The target was Sigma-70 region 2 from Christensenella.

Target sequence: MDRGVYVNETKQQDKSKFFTQLCEPVIGSLYAYIRKNSNPSFLCNDIYQTTLMLAYENINSLRDEKKFKSWIFTIGRREIVRFNKRYKKEFFIDDVFPERSENLIPRDADIRSLEEQILLEEEKEKVARWLSRLSAADKQFLKYYYYDERTYAEISDIMHIKQGTLRVMHHRILKRLEKIAKGDEYGK

Starting nanobody (VHH) sequence: QVQLVESGGGLVQAGGSLRLSCAASGSVSSIFRAGWYRQAPGKQREVVATSDYFGSTNYADSVKGRFTISRDNDKNTVDLQMNNLKPEDTADYYCRARIVTSSGSLYDYWGQGTQVTVSS

Predicted starting complex, target first:
Amino acid sequence: MDRGVYVNETKQQDKSKFFTQLCEPVIGSLYAYIRKNSNPSFLCNDIYQTTLMLAYENINSLRDEKKFKSWIFTIGRREIVRFNKRYKKEFFIDDVFPERSENLIPRDADIRSLEEQILLEEEKEKVARWLSRLSAADKQFLKYYYYDERTYAEISDIMHIKQGTLRVMHHRILKRLEKIAKGDEYGK
Amino acid sequence: QVQLVESGGGLVQAGGSLRLSCAASGSVSSIFRAGWYRQAPGKQREVVATSDYFGSTNYADSVKGRFTISRDNDKNTVDLQMNNLKPEDTADYYCRARIVTSSGSLYDYWGQGTQVTVSS
């Protein structure tokens, strides 16, 4: 097997070097983005470190180096939401309503795992089968949101769909993909 | 403002050991990359060892197997354990670090250096 060509220590060194090279141009802006969106602000370092660890653990799934920035920011955005939401369970009410226009629809762990699979290159053919069951508009939204890193406001301008409608559409798409992925699990 | 301060240099007999330490202080959020460099009298500065955030290391061939770079992200330190020292290792040793600052900027910093002398 070709796996016998690499020893585990060598593979870890190559992985770390590859990740470092891709991460270096974006690491400062990633930290700044996480700091700006951590609420409360003391979560920033935990979110930052967790984002880097998750990205590192999954970097071998990235086939196109050009997508690294969008890919790691998607992980960062997901972890921001996860950490802020967990903290808010203890202090909620006033922080829930005024500022989270892009995250009004809750995301559970199954949805977050699905979003990770959408972005991983090694899942590309599986995701393509899932996407083939969606409308062209739904596929275009997923491309703008996950691959092009567009905000709802930007997508609203591009697709001529109000942001509120996009949020509902986004939730519906993810729930449909979840059902498709579950149905596909053993019928590959 | 960020500063790198080296310590641990000195005089040691051939075959002995020293541990160099580099501490980053000031507005530091993380040390992204770090390394130890050295410059012997009359020679160009050379890389000795480097470490990235996730533990990839590189060593100059002349020190491989004898020197170990390590880091402590909680203390913002980067250490160089030097074993089986040889007279050829005599040099000024410099820490270099690429640091994410508290504002999210990424900059290179150099320490002032620490002298290592290995006597035969």

All structures and binding effects here are computed estimates that only experiments could confirm.

Variant 1 made three changes to the binder: F54L and S56E in CDR2, and L106V in CDR3 (numbered sequentially along each chain). The starting design had no reliable placement on the target, so the old residues had no assignable partners. The calculation disfavored the variant. It too lacked a dependable pose, leaving no contacts to explain the result, and the starting design remained the best design so far.

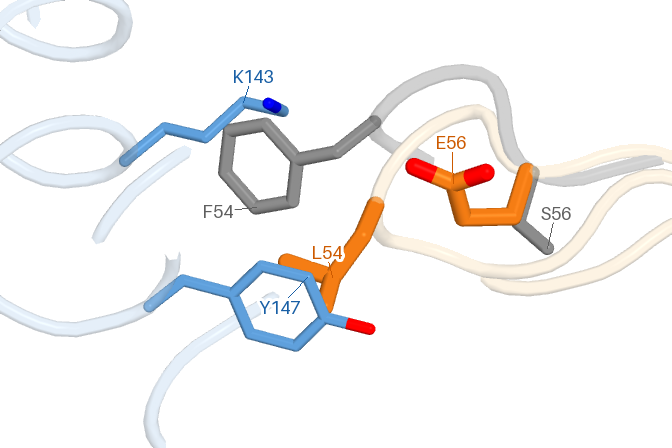
Binder changes F54L and S56E with target K143 and Y147, showing old side chains in gray, new ones in orange and target residues in blue. Throughout, dashed lines are the polar contacts of just the one model drawn; the text counts only contacts that most of the models share.

Variant 2 carried F54Y alone, adding a hydroxyl to a binder ring whose contacts were undefined. This was also disfavored relative to the starting design. The binding mode stayed uncertain, so the cost of the more polar ring could not be traced to any target residue.

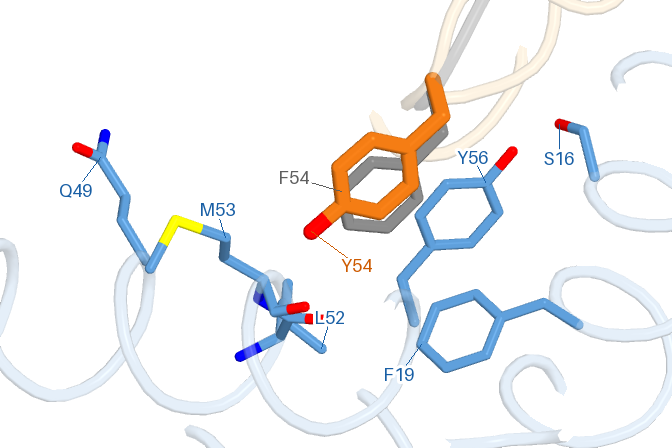
Binder change F54Y with target S16, F19, Q49, L52, M53 and Y56.

Variant 3 combined D52S and G55D in CDR2 with G104T in CDR3, moving a negative charge and giving two glycines side chains. None of the old residues had established partners. The calculation favored the starting design over this combination, which produced no trustworthy interface to interpret.

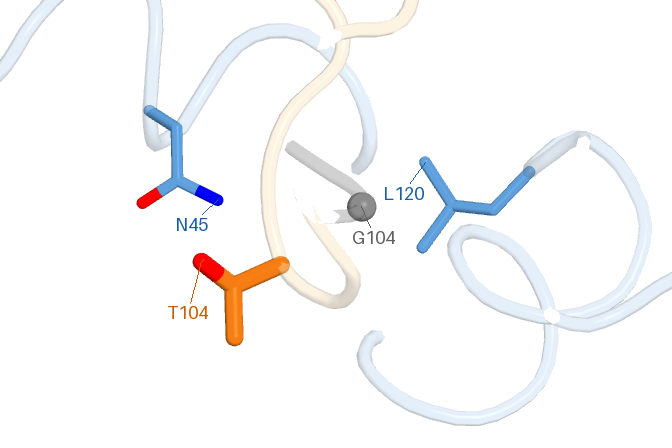
Binder change G104T with target N45 and L120.

In variant 4, G55N put a neutral amide in place of the same CDR2 glycine, which had no known contact. The calculation was essentially indifferent to it. The nanobody still had no settled position, and the change was not carried forward.

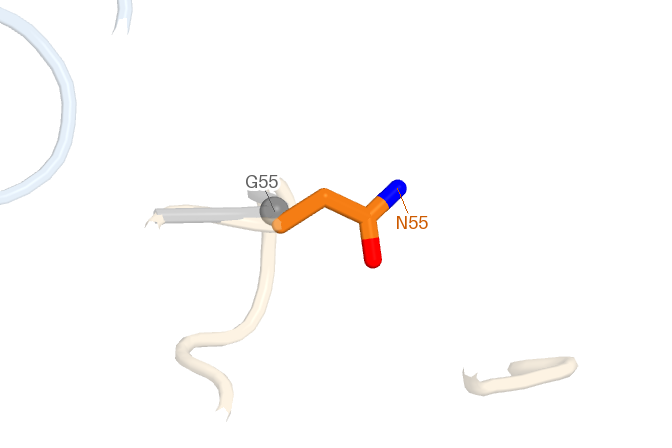
Binder change G55N, with no target residue near enough to draw.

Variant 5 altered all three binder loops, with F32Y in CDR1, T57A in CDR2 and V100P in CDR3, again at positions without defined contacts. It was disfavored by the calculation. Proline may have restricted CDR3 unhelpfully, but with simultaneous changes and an unresolved pose, no cause could be assigned.

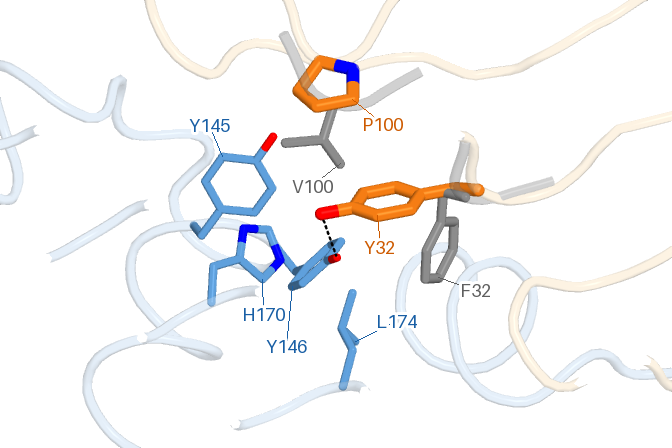
Binder changes F32Y and V100P with target Y145, Y146, H170 and L174.

Variant 6, L106D, exchanged a hydrophobic CDR3 side chain with no assigned partner for a short acidic one. The calculation disfavored the exchange, and the starting design stayed in place. No credible pose emerged to show why.

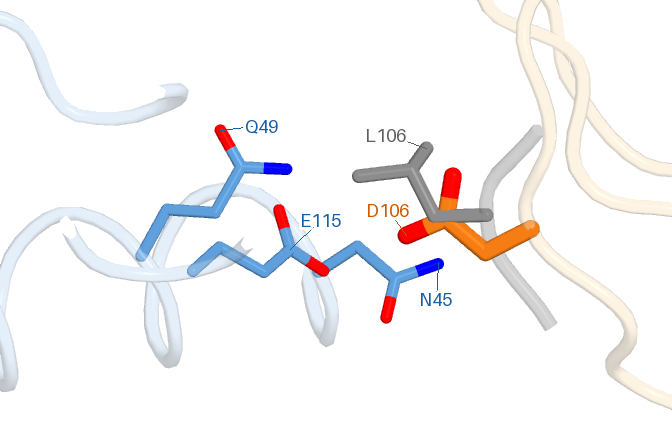
Binder change L106D with target N45, Q49 and E115.

Variant 7 introduced S102W, replacing a small polar CDR3 residue, also without defined contacts, with a large aromatic one. The calculation favored it, and it became the best design so far. The nanobody now adopted a well-defined pose, in which W102 made a backbone hydrogen bond with target R35. Such a bond does not in itself require tryptophan, so the broad indole probably helped by settling the loop against the target surface. S102W was carried forward.

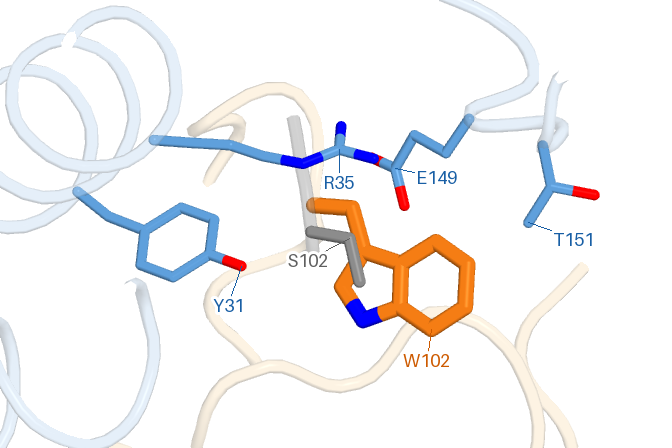
Binder change S102W with target Y31, R35, E149 and T151.

Variant 8 added F54G, T101Y and L106F to that design. Binder F54 had rested against target F19, L52 and Y56 and made a backbone hydrogen bond with S16. In CDR3, T101 had grazed target Y31, and L106 had lain against target I27. The set was strongly disfavored by the calculation, and the defined pose was lost. Removing a phenyl ring from a hydrophobic patch was a plausible cause, although the two bulkier CDR3 residues could also have contributed.

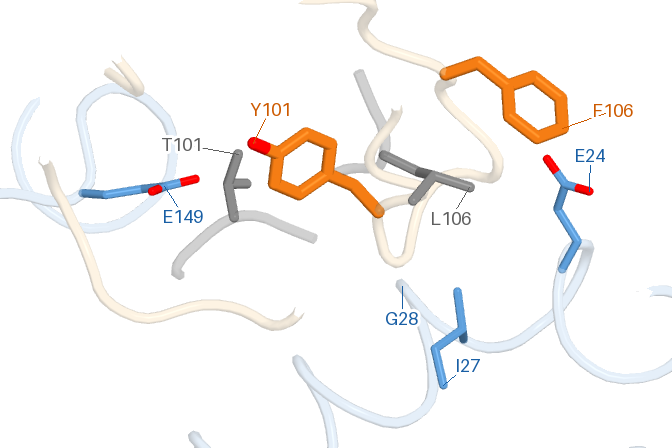
Binder changes L106F and T101Y with target E24, I27, G28 and E149.

Variant 9 made the single change F32L in CDR1, where the phenylalanine had nestled among target T20, C23, E24 and I27. The calculation strongly disfavored leucine, and the binder could no longer be placed reliably. Hydrophobicity alone was apparently insufficient here, perhaps because a flat ring covered these neighboring helical turns better than a shorter, branched side chain could.

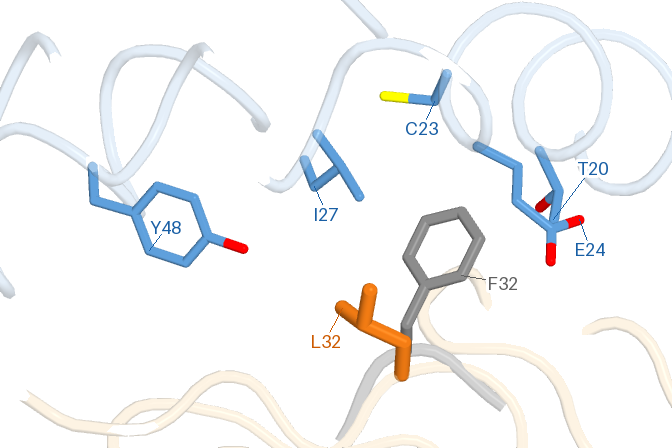
Binder change F32L with target T20, C23, E24, I27 and Y48.

In variant 10, Y53V shortened a CDR2 residue that had leaned on target L52. This was heavily disfavored against the best design so far, and no dependable pose remained. Valine probably could not reach as far as the tyrosine ring, and its branching near the backbone may also have disturbed the loop.

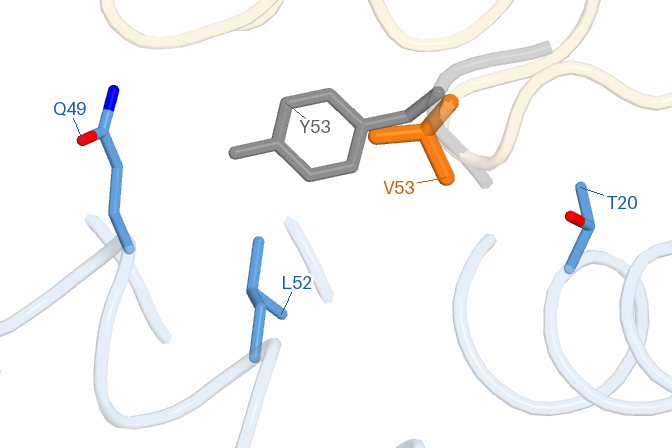
Binder change Y53V with target T20, Q49 and L52.

Variant 11, W102L, replaced the CDR3 tryptophan that had made the backbone hydrogen bond with target R35. The calculation disfavored the replacement, so tryptophan stayed. Leucine nevertheless kept both a defined pose and that bond. This suggested that a sizable hydrophobic residue was enough to position the loop, while the larger aromatic surface offered something more.

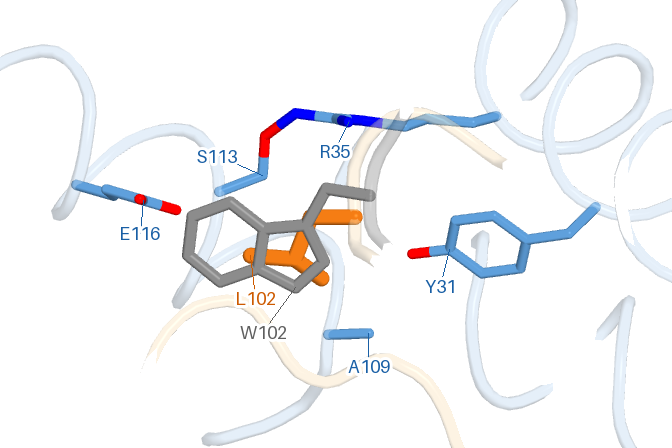
Binder change W102L with target Y31, R35, A109, S113 and E116.

Variant 12 carried S29T, adding a methyl group to a CDR1 serine that had sat against target Y31. Threonine was disfavored by the calculation. The placement of the binder became uncertain, possibly because there was little room for a branched side chain beside the tyrosine ring.

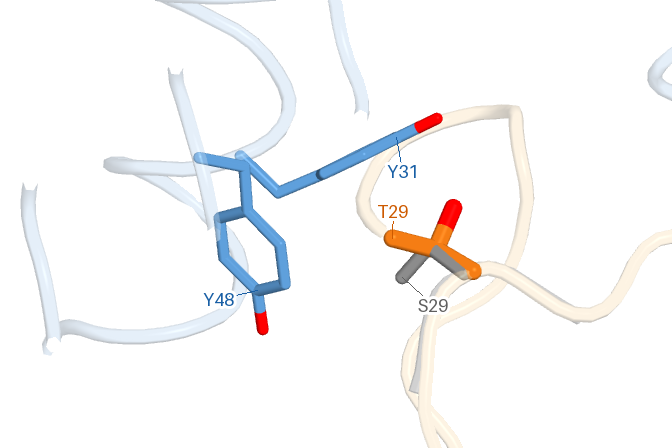
Binder change S29T with target Y31 and Y48.

Variant 13 reworked CDR2 with D52L, Y53F and S56G. Binder D52 had hydrogen-bonded to target S16 and T20 while resting against the latter, and binder Y53 had contacted target L52. Binder S56 had hydrogen-bonded to target Q13 and met target S16 through both packing and a backbone hydrogen bond. The calculation strongly disfavored the trio, which left no reliable pose. Each change removed a polar group, so loss of the hydrogen-bond network was a likely explanation, though the individual effects could not be separated.

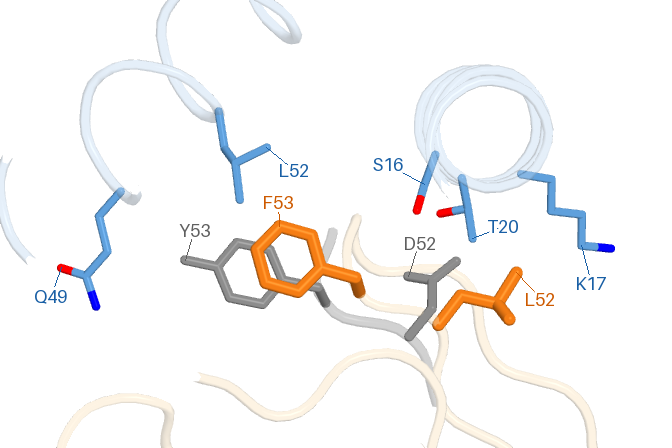
Binder changes D52L and Y53F with target S16, K17, T20, Q49 and L52.

In variant 14, L106I swapped the CDR3 leucine that had touched target I27 for its isomer. The swap was strongly disfavored, and the binding mode was no longer resolved. Since size and hydrophobicity were nearly unchanged, shape was the probable cause: isoleucine branches closer to the backbone, which can alter both packing and loop conformation.

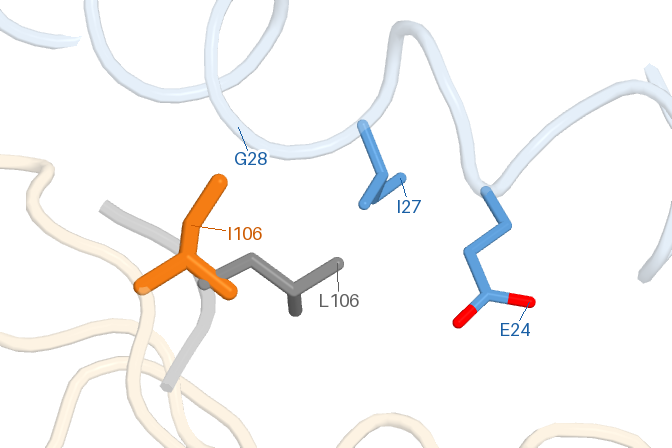
Binder change L106I with target E24, I27 and G28.

Variant 15 combined S29G, R98Y and G104N. Binder S29 had contacted target Y31, and in CDR3, R98 had formed a salt bridge with target E24, while G104 had skimmed target G28, S29, Y31 and A32. By a wide margin, the calculation disfavored this variant, and it gave no firm placement. Losing the charge pair, crowding the helix with asparagine or loosening CDR1 with glycine could each have been responsible.

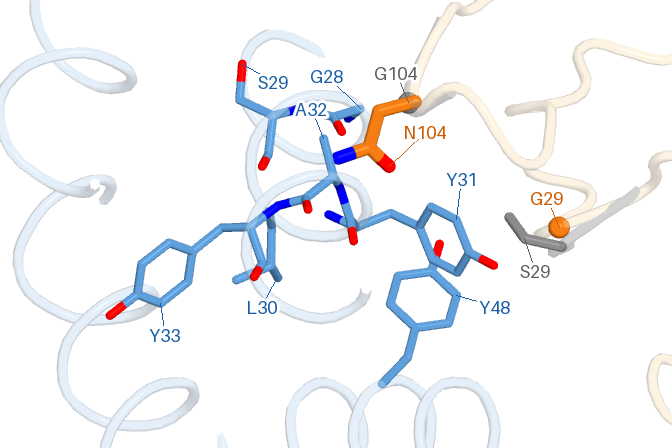
Binder changes G104N and S29G with target G28 through Y33, and Y48.

Variant 16, S29A, removed the hydroxyl from the CDR1 serine that had lain against target Y31. The calculation strongly favored it, and S29A joined S102W in the best design so far. Alanine kept the contact with Y31. Elsewhere, binder F54 gained packing against target M53 and lost its backbone hydrogen bond with target S16, suggesting a small shift in seating. A compact nonpolar methyl probably suited the tyrosine ring better than serine or threonine, whose hydroxyls are costly to bury without a partner.

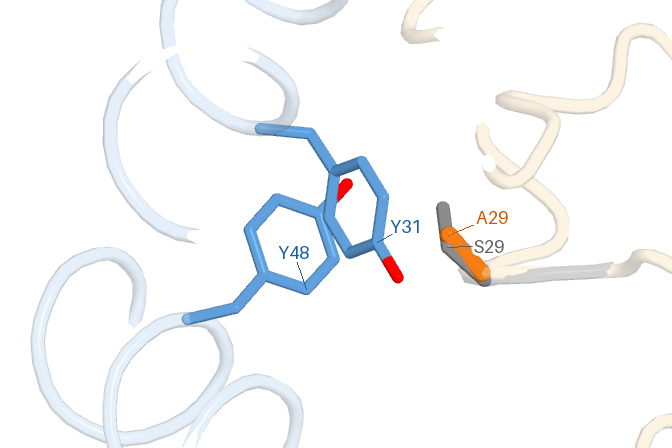
Binder change S29A with target Y31 and Y48.

Variant 17 added R33L in CDR1, with S103D and Y107N in CDR3. Binder R33 had pressed against target T20 and formed a salt bridge with target E24. Binder S103 had brushed target A32 and R35, and binder Y107 had made no persistent contact. The combination was favored by the calculation, and all three changes were kept. L33 made only glancing contact with target T20 and E24, D103 lightly touched target A32, and N107 still had no steady partner. Binder L106 also lost its packing against target I27. These contacts did not explain the gain, and no single change could be credited.

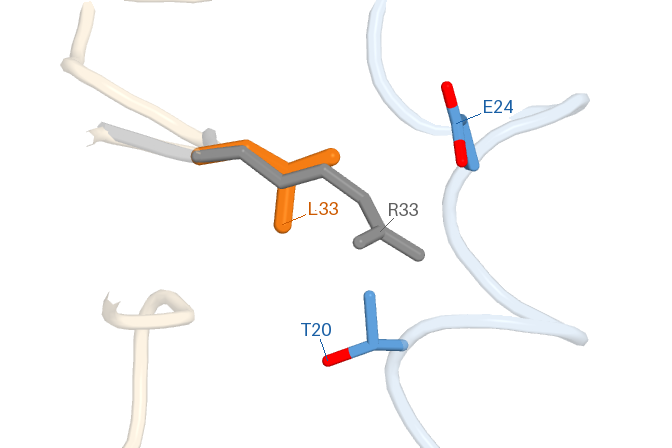
Binder change R33L with target T20 and E24.

Variant 17 was the best design overall, carrying S29A, R33L, S102W, S103D and Y107N. The calculation strongly favored it over the starting nanobody and predicted its interface with confidence.

Final sequence: QVQLVESGGGLVQAGGSLRLSCAASGSVASIFLAGWYRQAPGKQREVVATSDYFGSTNYADSVKGRFTISRDNDKNTVDLQMNNLKPEDTADYYCRARIVTWDGSLNDYWGQGTQVTVSS

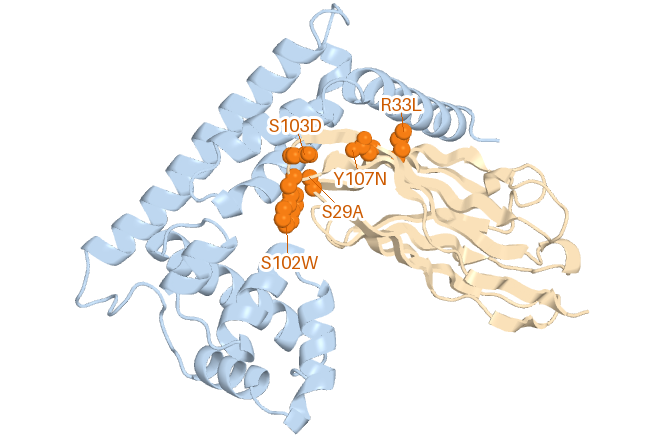
The whole final complex, with the target in pale blue, the binder in pale orange and side chains that differ from the start as orange spheres.

Taken together, the predictions favored a binder that laid aromatic side chains across the target's helices. In the final model, binder F32 covered target T20, C23, E24 and I27, binder Y53 met target L52, and binder F54 occupied the patch formed by target F19, L52, M53 and Y56. Binder W102 lay against target Y31 and R35 and kept its backbone hydrogen bond with R35. Smaller nonpolar residues filled in around these rings, with binder A29 on target Y31, V100 on target I27 and Y31, and L106 on target E24. The clearest single gains in predicted binding came from a large aromatic at binder position 102 and a small nonpolar residue at position 29.

Polar contacts completed the modelled interface. Binder R98 paired with target E24, and hydrogen bonds linked binder D52 to target S16 and T20, binder S30 to target Y48, and framework D74 to target Q49. Binder T57 made a backbone hydrogen bond with target Q13. None of these residues was changed alone, so their individual worth remained uncertain, whereas the salt bridge from binder R33 was dispensable in the one combination tried.

The predictions argued against replacing the binder's rings at 32, 53 or 102 with the smaller aliphatic residues tried, and against branching next to the backbone at 29 or 106. More tentatively, because those changes came in groups, they favored keeping the ring at 54, the acid at 52 and the positive charge at 98.